Substitutions in an antibody Fv against a Coprobacillaceae XRE-family helix-turn-helix domain

The binder covers the end of one target helix, the loop that follows it, one face of the next helix and a neighbouring helix tip. This surface mixes lysines and glutamates with exposed backbone and a few nonpolar side chains. The target is the helix-turn-helix domain of an XRE-family DNA-binding transcriptional regulator from Coprobacillaceae. All structures and binding effects described here are computed, and none is measured.

Target sequence: MYNNFNLRIGQYLKNARKKNGLTQEELGKMIGKSKAWYVDIERGKNNLYFSDAKSLCEALNIDINELAKYAGGNDFHPKK

Starting Fv: VH: QVQLQQSDAELVKPGASVKISCKASGYDFTDINLHWVKQKPEQGLEWIGYIDAASGSTKYNEKFKGKATLTADKSSSTAYMQLNSLTSEDSAVYFCKMRIHRYWGQGTTLTVSS VL: DIVMTQSQKFMSTSLGNRVSVTCKASQNVGLQLAWFQQKPGQSPKTLIYSASVRASGVPDRFTGSGSGTDFTLTINNVQSEDLAEYFCQQIRSNPQTFGGGTKLEIK

Co-folded model of the target and the binder:
Amino acid sequence: MYNNFNLRIGQYLKNARKKNGLTQEELGKMIGKSKAWYVDIERGKNNLYFSDAKSLCEALNIDINELAKYAGGNDFHPKK
Amino acid sequence: QVQLQQSDAELVKPGASVKISCKASGYDFTDINLHWVKQKPEQGLEWIGYIDAASGSTKYNEKFKGKATLTADKSSSTAYMQLNSLTSEDSAVYFCKMRIHRYWGQGTTLTVSS
Amino acid sequence: DIVMTQSQKFMSTSLGNRVSVTCKASQNVGLQLAWFQQKPGQSPKTLIYSASVRASGVPDRFTGSGSGTDFTLTINNVQSEDLAEYFCQQIRSNPQTFGGGTKLEIK
């Protein structure tokens, strides 16, 4: 399901993934997930379980608290 | 896919400064965190630091603070590392890379000759 | 700083054999461990990241294992093109740090 929170999570993860030089498939593999699963997270399609959020933040070397702040922010305007 | 092209080898005198470049292509430069690594001949590798090309924000290995200065030029999609007050200990091959990306820049050999 | 130790600086083997390169971290790095291959005269290339995930284009004969502090790169069915130096790197904490390398010779 698409919502603003999930869309912002997806955008934050996408930016972090690119900064690390990773494809969507590579990042999925790093945390034991398929490319398709990760693509859906980046698109804001599916909710992200906390355990998976923790794994992604560790793999991307980002702070889960900053991800949460970004996801809850009001400035994001999702493109659908 | 990202390609990282580094500037040519440098031969410099002690006390001088040098600026090594790393041009990124095949990727939006403002999406890049660019890392720098030193490899001395027949020795190990040392992480120097990185720059966030979007913000210009940097992190340095404490050993390289004052020695290295990282900058980025968005208009040319090029990151730079300046090394100051060169000594023979700075003679090395220097690489740019992304944190996890498979390929590194081709390396820039710096020779500091007294 | 997290010290990465590769206890063997040199290893010698024959084509077709299996070799294992070990790497030990002075502190827990979880799975944030990469393996690099550097062939003579070339820049390094990532083989394994996240301790066990092969980078794109890396042959199946390269496998990584371990977590926390003890890591192993295993090369099965060693080929002549595997003549290289192999490094581990922790990317969990800044400063990122590297093992001292293991040079693989092929008879």
């Amino acid at each position: 399901m698409y919502n603003n929170f999930n869309l912002r999570i997806g955008q934050y993860l996408k930016n972090a993934r690119k900064k690390n030089g990773l494809t969507q498939e590579e990042l999925g593999k790093m945390i034991g997930k398929s490319k398709a699963w990760y693509v859906d997270i980046e698109r804001g399609k599916n909710n992200l379980y906390f355990s998976d959020a923790k794994s992604l933040c560790e793999a991307l070397n980002i702070d889960i608290n900053e991800l949460a702040k970004y996801a809850g922010g009001n400035d994001f305007h999702p493109k659908k | 896919q990202v390609q990282l092209q580094q500037s040519d080898a440098e031969l410099v005198k002690p006390g001088a400064s040098v600026k090594i470049s790393c041009k990124a292509s095949g990727y939006d430069f403002t999406d890049i965190n660019l890392h720098w690594v030193k490899q001395k001949p027949e020795q190990g590798l040392e992480w120097i630091g990185y720059i966030d090309a979007a913000s210009g924000s940097t992190k340095y290995n404490e050993k390289f603070k004052g020695k290295a200065t990282l900058t980025a030029d968005k208009s040319s999609s090029t990151a730079y590392m300046q090394l100051n007050s060169l000594t023979s200990e700075d003679s090395a091959v220097y690489f740019c890379k992304m944190r996890i990306h498979r390929y590194w820049g081709q390396g820039t050999t710096l020779t500091v000759s007294s | 700083d997290i010290v990465m130790t590769q206890s063997q600086k040199f290893m010698s083997t024959s084509l077709g054999n299996r070799v294992s390169v070990t790497c030990k971290a002075s502190q827990n790095v979880g799975l944030q461990l990469a393996w690099f291959q550097q062939k003579p005269g070339q820049s390094p290339k990532t083989l394994i990241y996240s301790a066990s995930v092969r980078a794109s284009g890396v042959p199946d004969r390269f496998t990584g294992s371990g977590s926390g502090t003890d890591f192993t790169l295993t090369i099965n069915n060693v080929q002549s093109e595997d003549l290289a130096e192999y490094f581990c790197q922790q990317i969990r904490s800044n400063p990122q740090t590297f093992g001292g390398g293991t040079k693989l010779e092929i008879k």

Numbering runs sequentially along each chain, without an antibody numbering scheme. Binder residues are marked heavy or light. At the start, the heavy chain meets target K18 through L22 and reaches A59 and N61, while the light chain lies over target K29 and M30 and reaches E58. Each step is compared with the baseline, the best design up to that point.

Step 1. Heavy R99S is paired with light S50W. Heavy R99, in CDR-H3, hydrogen-bonds to target N20 and the A59 backbone and rests against N20 and N61. Light S50, in CDR-L2, touches target M30 and bonds to its backbone. Predicted binding is essentially unchanged, and the baseline stays. The serine retains only contact with target N20, while the tryptophan keeps both M30 interactions and spreads onto E58 and A59. The added aromatic surface may offset the lost arginine, although other contacts shift too.

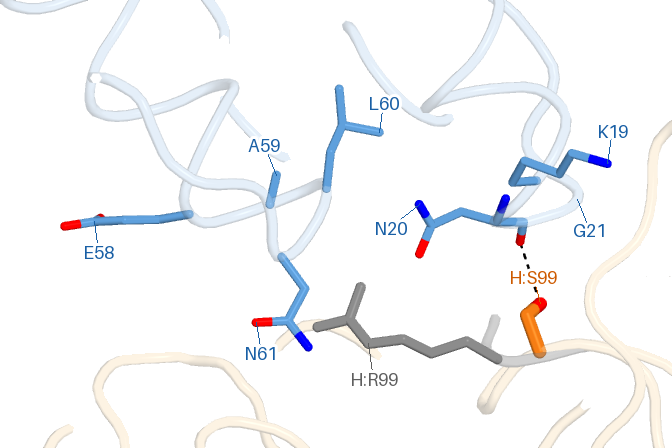
Heavy R99S is shown near target N20, A59 and N61, with the old side chain gray, the new one orange and target residues blue. In every panel, a dashed line is a polar contact in that particular model; the description keeps to bonds found in a majority of the models.

Step 2. In light Q32V/Y49K, the original Q32 of CDR-L1 hydrogen-bonds to the target E58 backbone, and the framework residue Y49 lies against target M30. The pair is expected to hurt greatly and is dropped. No reliable bound arrangement emerges. Valine cannot make the side-chain hydrogen bond, and lysine puts a charge beside methionine, so either could be responsible.

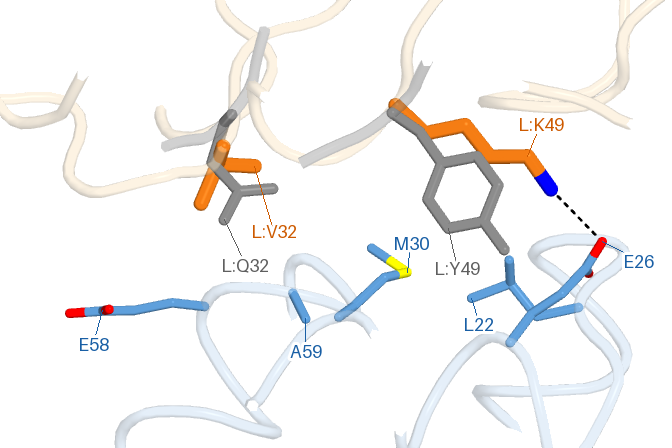
Light Q32V/Y49K is shown with target E26, M30 and E58.

Step 3. Heavy I100H comes with light Y49I. Heavy I100, in CDR-H3, contacts target L22 and makes a backbone-to-backbone hydrogen bond with N20, and light Y49 covers target M30. Predicted binding is improved, and both substitutions enter the baseline. The histidine keeps the old contacts and also presses against target N20, while the isoleucine touches E26 as well as M30. New backbone hydrogen bonds run from heavy T30 to target K19 and from light S56 to target E26, though heavy R99 loses its bond to A59. Both side chains may fit more closely, but this step cannot divide the credit.

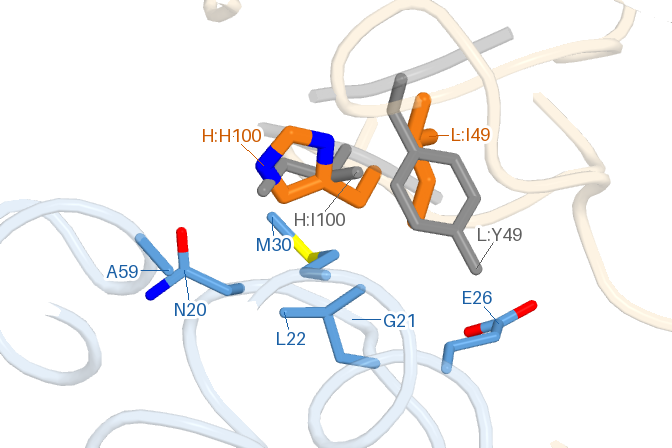
Heavy I100H and light Y49I are shown with target N20, L22, E26 and M30.

Step 4. Heavy D31T replaces a CDR-H1 aspartate that lies against target K18, forms a salt bridge with it and shares a backbone hydrogen bond with K19. The predicted effect is negative, so the aspartate stays. Threonine preserves only the backbone bond. Short and neutral, it probably fails to replace the charge pairing with the lysine.

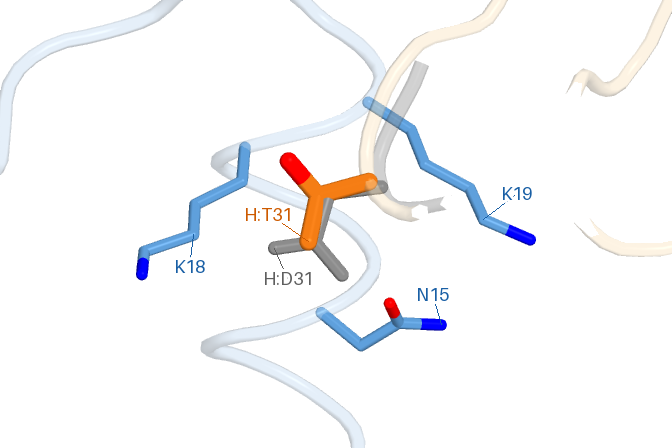
Heavy D31T is shown beside target K18 and K19.

Step 5. Heavy H100S changes the residue that sits against target N20 and L22 and bonds to the N20 backbone. By the model, this variant is less likely to bind, and it is set aside. Its placement on the target is uncertain. Serine could in principle make the same backbone bond, which suggests that the position also needs the bulk that histidine or isoleucine supplies.

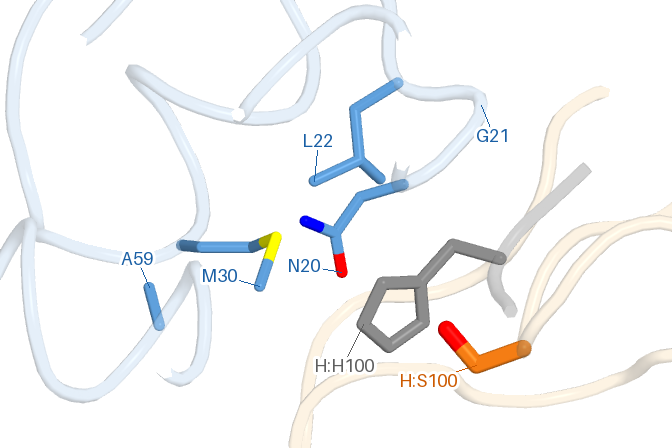
Heavy H100S is shown with target N20, L22 and M30.

Step 6. Light R54F alters a CDR-L2 arginine that only grazes target E26. Predicted binding is reduced, and the baseline is kept. Phenylalanine is just as peripheral. Farther away, heavy D31 loses its salt bridge and heavy R99 leaves target N61 while regaining the A59 bond. The local contacts do not explain the result.

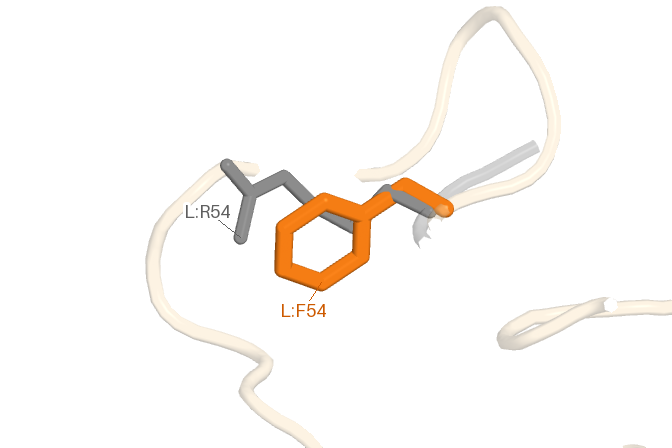
Light R54F is shown with no target residue near enough to be drawn.

Step 7. Light S50K exchanges a serine that touches target M30 for a long, positively charged residue. The substitution is expected to hurt and is not kept. The model finds no dependable way to seat this variant. Since tryptophan is accommodated here in step 1, albeit alongside another substitution, charge next to the methionine is a likelier problem than size alone.

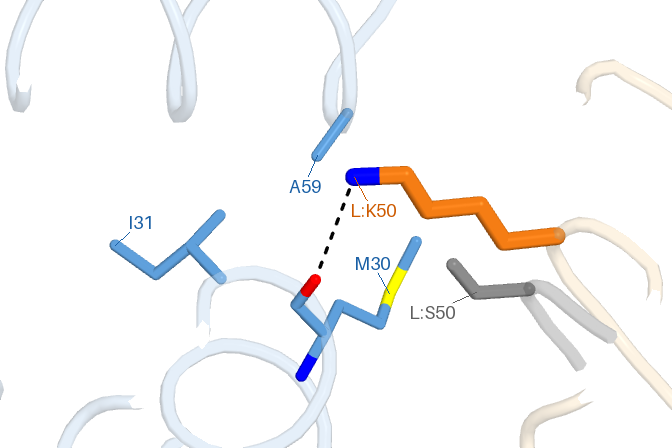
Light S50K is shown near target M30, I31 and A59.

Step 8. Heavy R99D is combined with light S50Y. The arginine bonds to target N20 and lies along N20 and N61, and the serine contacts target M30. The predicted effect is strongly negative, leaving the baseline in place. The complex has no well-defined geometry. Step 1 also removes the arginine and adds an aromatic residue, with no net cost, so suspicion falls on placing an acid near the target's backbone carbonyls around A59. A tyrosine-specific penalty cannot be excluded.

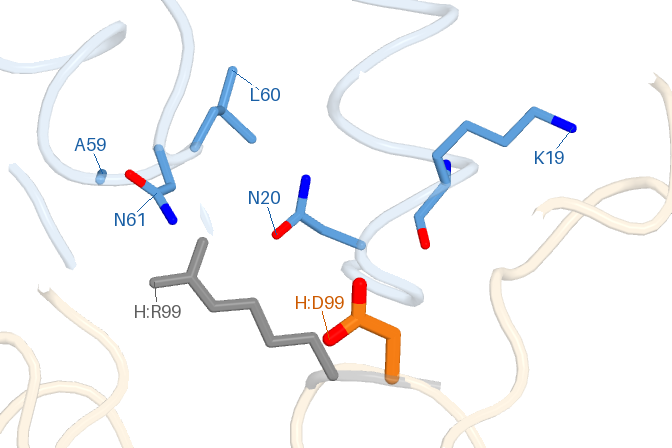
Heavy R99D is shown with target N20, A59 and N61.

Step 9. Light S56R changes a residue whose backbone hydrogen-bonds to target E26. The model sees no clear change in binding, and serine is retained. Arginine keeps that bond but forms no salt bridge with the glutamate. A contact made through the main chain probably depends little on the side chain.

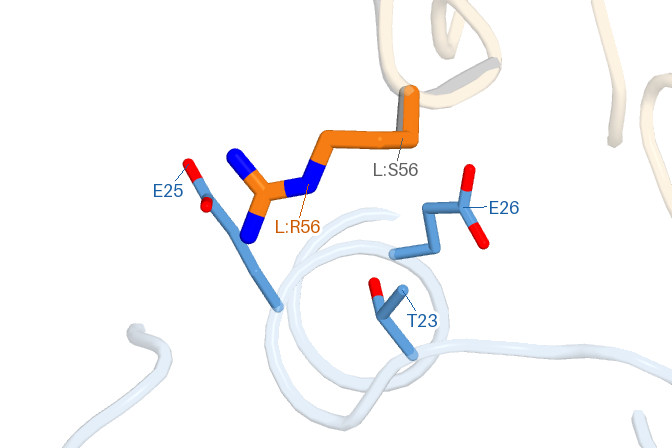
Light S56R is shown near target T23, E25 and E26.

Step 10. Heavy Y27Q replaces a CDR-H1 tyrosine that, in this baseline, simply rests on target K18. This substitution is expected to help, and it is carried forward. Glutamine holds the contact and hydrogen-bonds to the K18 backbone, as the tyrosine does in the starting design. Heavy D31 gains a bond to target N15, while heavy T30 loses its bond to K19. A flexible amide may reach the backbone at this helix end more easily than a rigid ring.

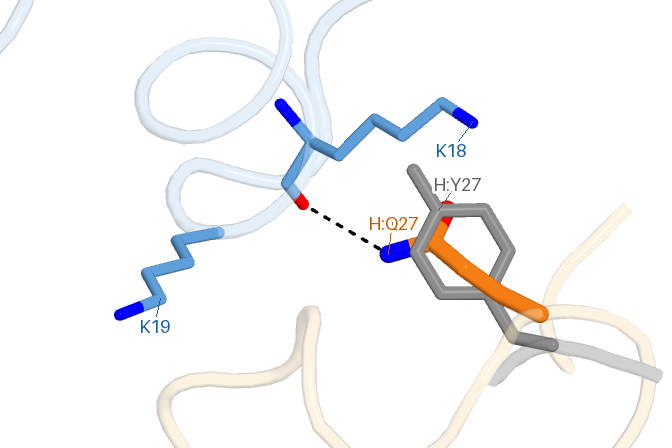
Heavy Y27Q is shown beside target K18 and K19.

Step 11. Heavy D52R is made together with light S56A. Heavy D52, in CDR-H2, forms a salt bridge with target K19, and light S56 bonds to target E26 through its backbone. The model rates the variant less likely to bind, and neither substitution is adopted. Alanine preserves the E26 bond, whereas the arginine makes no lasting contact with the target. Reversing the charge opposite a lysine is the probable cause, though it is not tested alone.

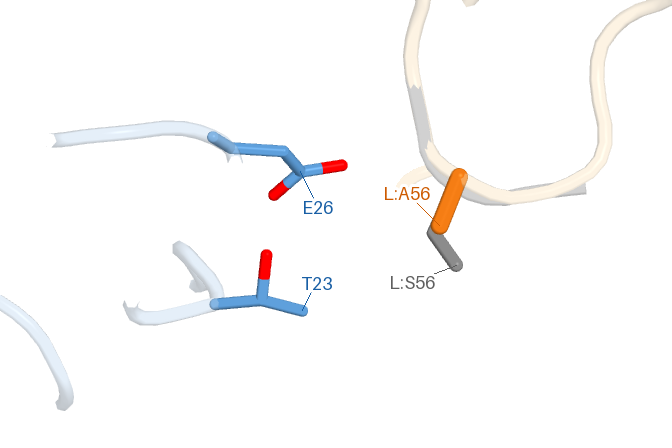
Light S56A is shown with target T23 and E26.

Step 12. Heavy D31E lengthens the acid by one methylene. At this point the aspartate bonds to target N15 and the K19 backbone and touches K18 without a salt bridge. The predicted effect is positive, and glutamate joins the baseline. It gives up the N15 bond, keeps the other contacts and restores the salt bridge to K18. The extra reach probably makes that pairing easier, consistent with the cost of threonine in step 4.

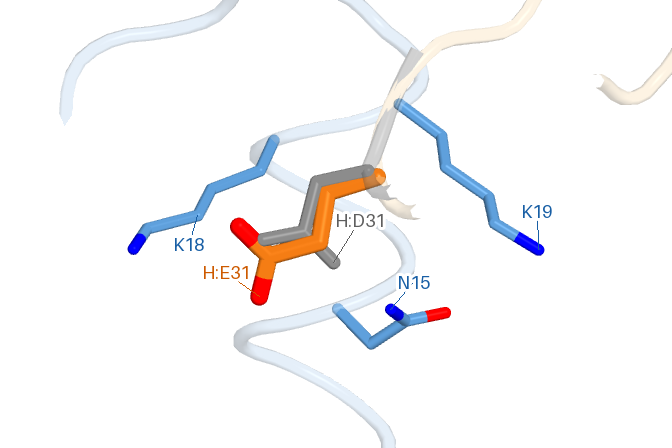
Heavy D31E is shown with target N15, K18 and K19.

Step 13. Heavy E31S/R99S puts serine at two positions. E31 pairs with target K18 and bonds to the K19 backbone, while R99 spans target N20, A59 and N61. Predicted binding is sharply reduced, and both original residues stay. The model cannot place the Fv with confidence. Removing two long polar side chains, with no tryptophan to compensate as it may in step 1, plausibly costs too much, but their shares are unknown.

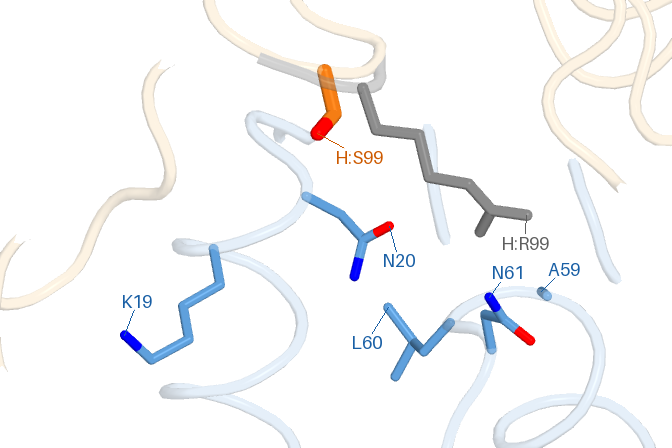
Heavy R99S is shown near target N20, A59 and N61.

Step 14. Light I49Y restores the starting tyrosine in place of an isoleucine that contacts target E26 and M30. The reversion is expected to hurt substantially and is rejected. Tyrosine now touches target L22 and neither of the isoleucine's partners. This isolates the value of isoleucine in the current baseline, where a compact branched side chain apparently fits against the helix better than a large ring.

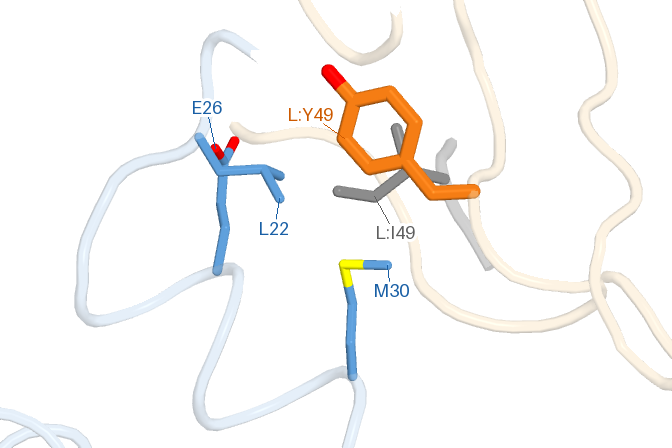
Light I49Y is shown with target L22, E26 and M30.

Step 15. Light V53G removes a CDR-L2 side chain that nestles against target K29 and M30. By the model, the result is far less likely to bind, so valine remains. Glycine has no persistent contact with the target. The loss probably reflects uncovered nonpolar surface on the methionine and the lysine's stem, perhaps with added loop flexibility.

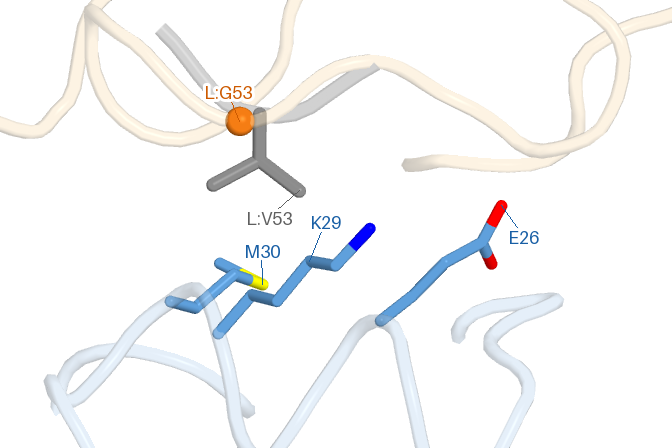
Light V53G is shown near target K29 and M30.

Step 16. Light S56K revisits the serine whose backbone bonds to target E26. The predicted effect is about neutral, and the baseline does not change. Lysine keeps the bond and adds no contact. As with arginine, a positive charge here seems to gain nothing from the nearby glutamate.

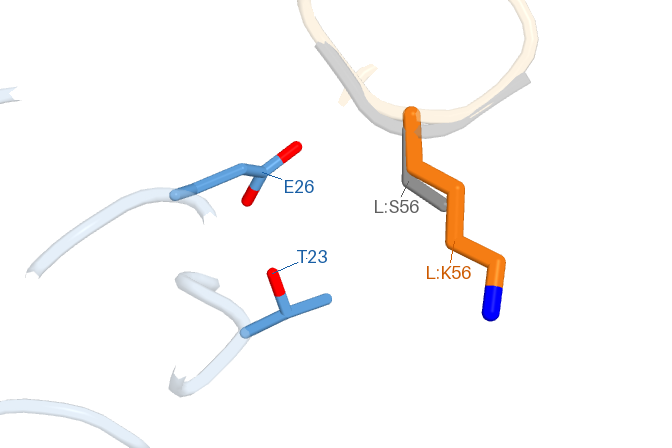
Light S56K is shown with target T23 and E26.

Step 17. Heavy A54P accompanies light R54K. The CDR-H2 alanine only brushes target K19, and the arginine is similarly marginal to target E26. Predicted binding is improved, and both are adopted. Proline settles against K19, while the new lysine stays peripheral. Heavy T30 gains a backbone bond to target N15, heavy H100 reaches M30 and heavy H101 meets G21, although heavy E31 loses its backbone bond to K19. Proline may add surface and stiffen its loop, but the two substitutions are not separated.

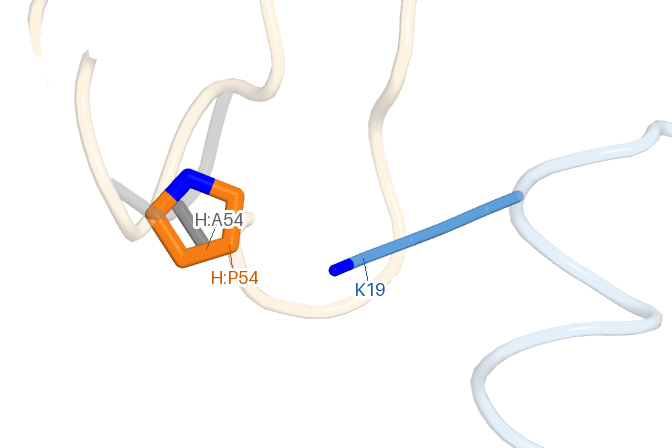
Heavy A54P is shown beside target K19.

The best design overall carries heavy Y27Q/D31E/A54P/I100H and light Y49I/R54K. Its predicted binding is much better than that of the starting Fv, and its interface is modelled with confidence.

Final Fv: VH: QVQLQQSDAELVKPGASVKISCKASGQDFTEINLHWVKQKPEQGLEWIGYIDAPSGSTKYNEKFKGKATLTADKSSSTAYMQLNSLTSEDSAVYFCKMRHHRYWGQGTTLTVSS VL: DIVMTQSQKFMSTSLGNRVSVTCKASQNVGLQLAWFQQKPGQSPKTLIISASVKASGVPDRFTGSGSGTDFTLTINNVQSEDLAEYFCQQIRSNPQTFGGGTKLEIK

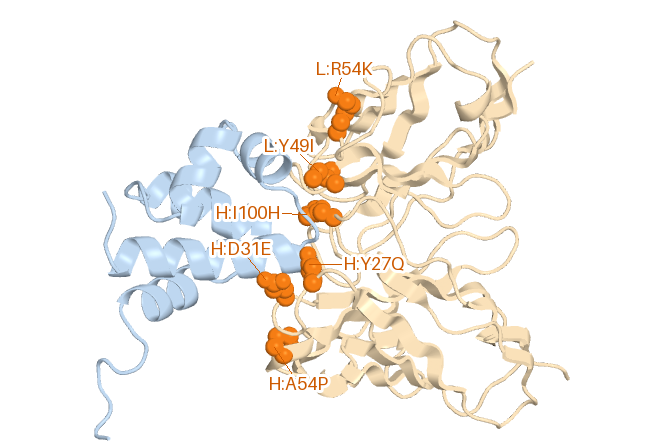
The final complex is shown with the target pale blue, the binder pale orange and side chains that differ from the start as orange spheres.

The predictions favor acids opposite the target's two neighbouring lysines: glutamate at heavy 31 for K18 and aspartate at heavy 52 for K19. Glutamine at heavy 27 suits the K18 backbone, and proline at heavy 54 fits against K19, though its benefit is seen only in a pair. Along target N20 to L22, they favor a substantial side chain such as histidine at heavy 100, with arginine at heavy 99 reaching toward A59 and N61.

Around target M30, the preference is for compact, uncharged residues: isoleucine at light 49, valine at light 53 and serine at light 50, where tryptophan is tolerated in one pairing. Light 56 contributes through its backbone and gains nothing from a positive charge.

The single substitutions argue against threonine at heavy 31, serine at heavy 100, tyrosine at light 49, lysine at light 50, glycine at light 53 and phenylalanine at light 54. On the weaker evidence of paired substitutions, the predictions also disfavor reversing the charge at heavy 52 or heavy 99.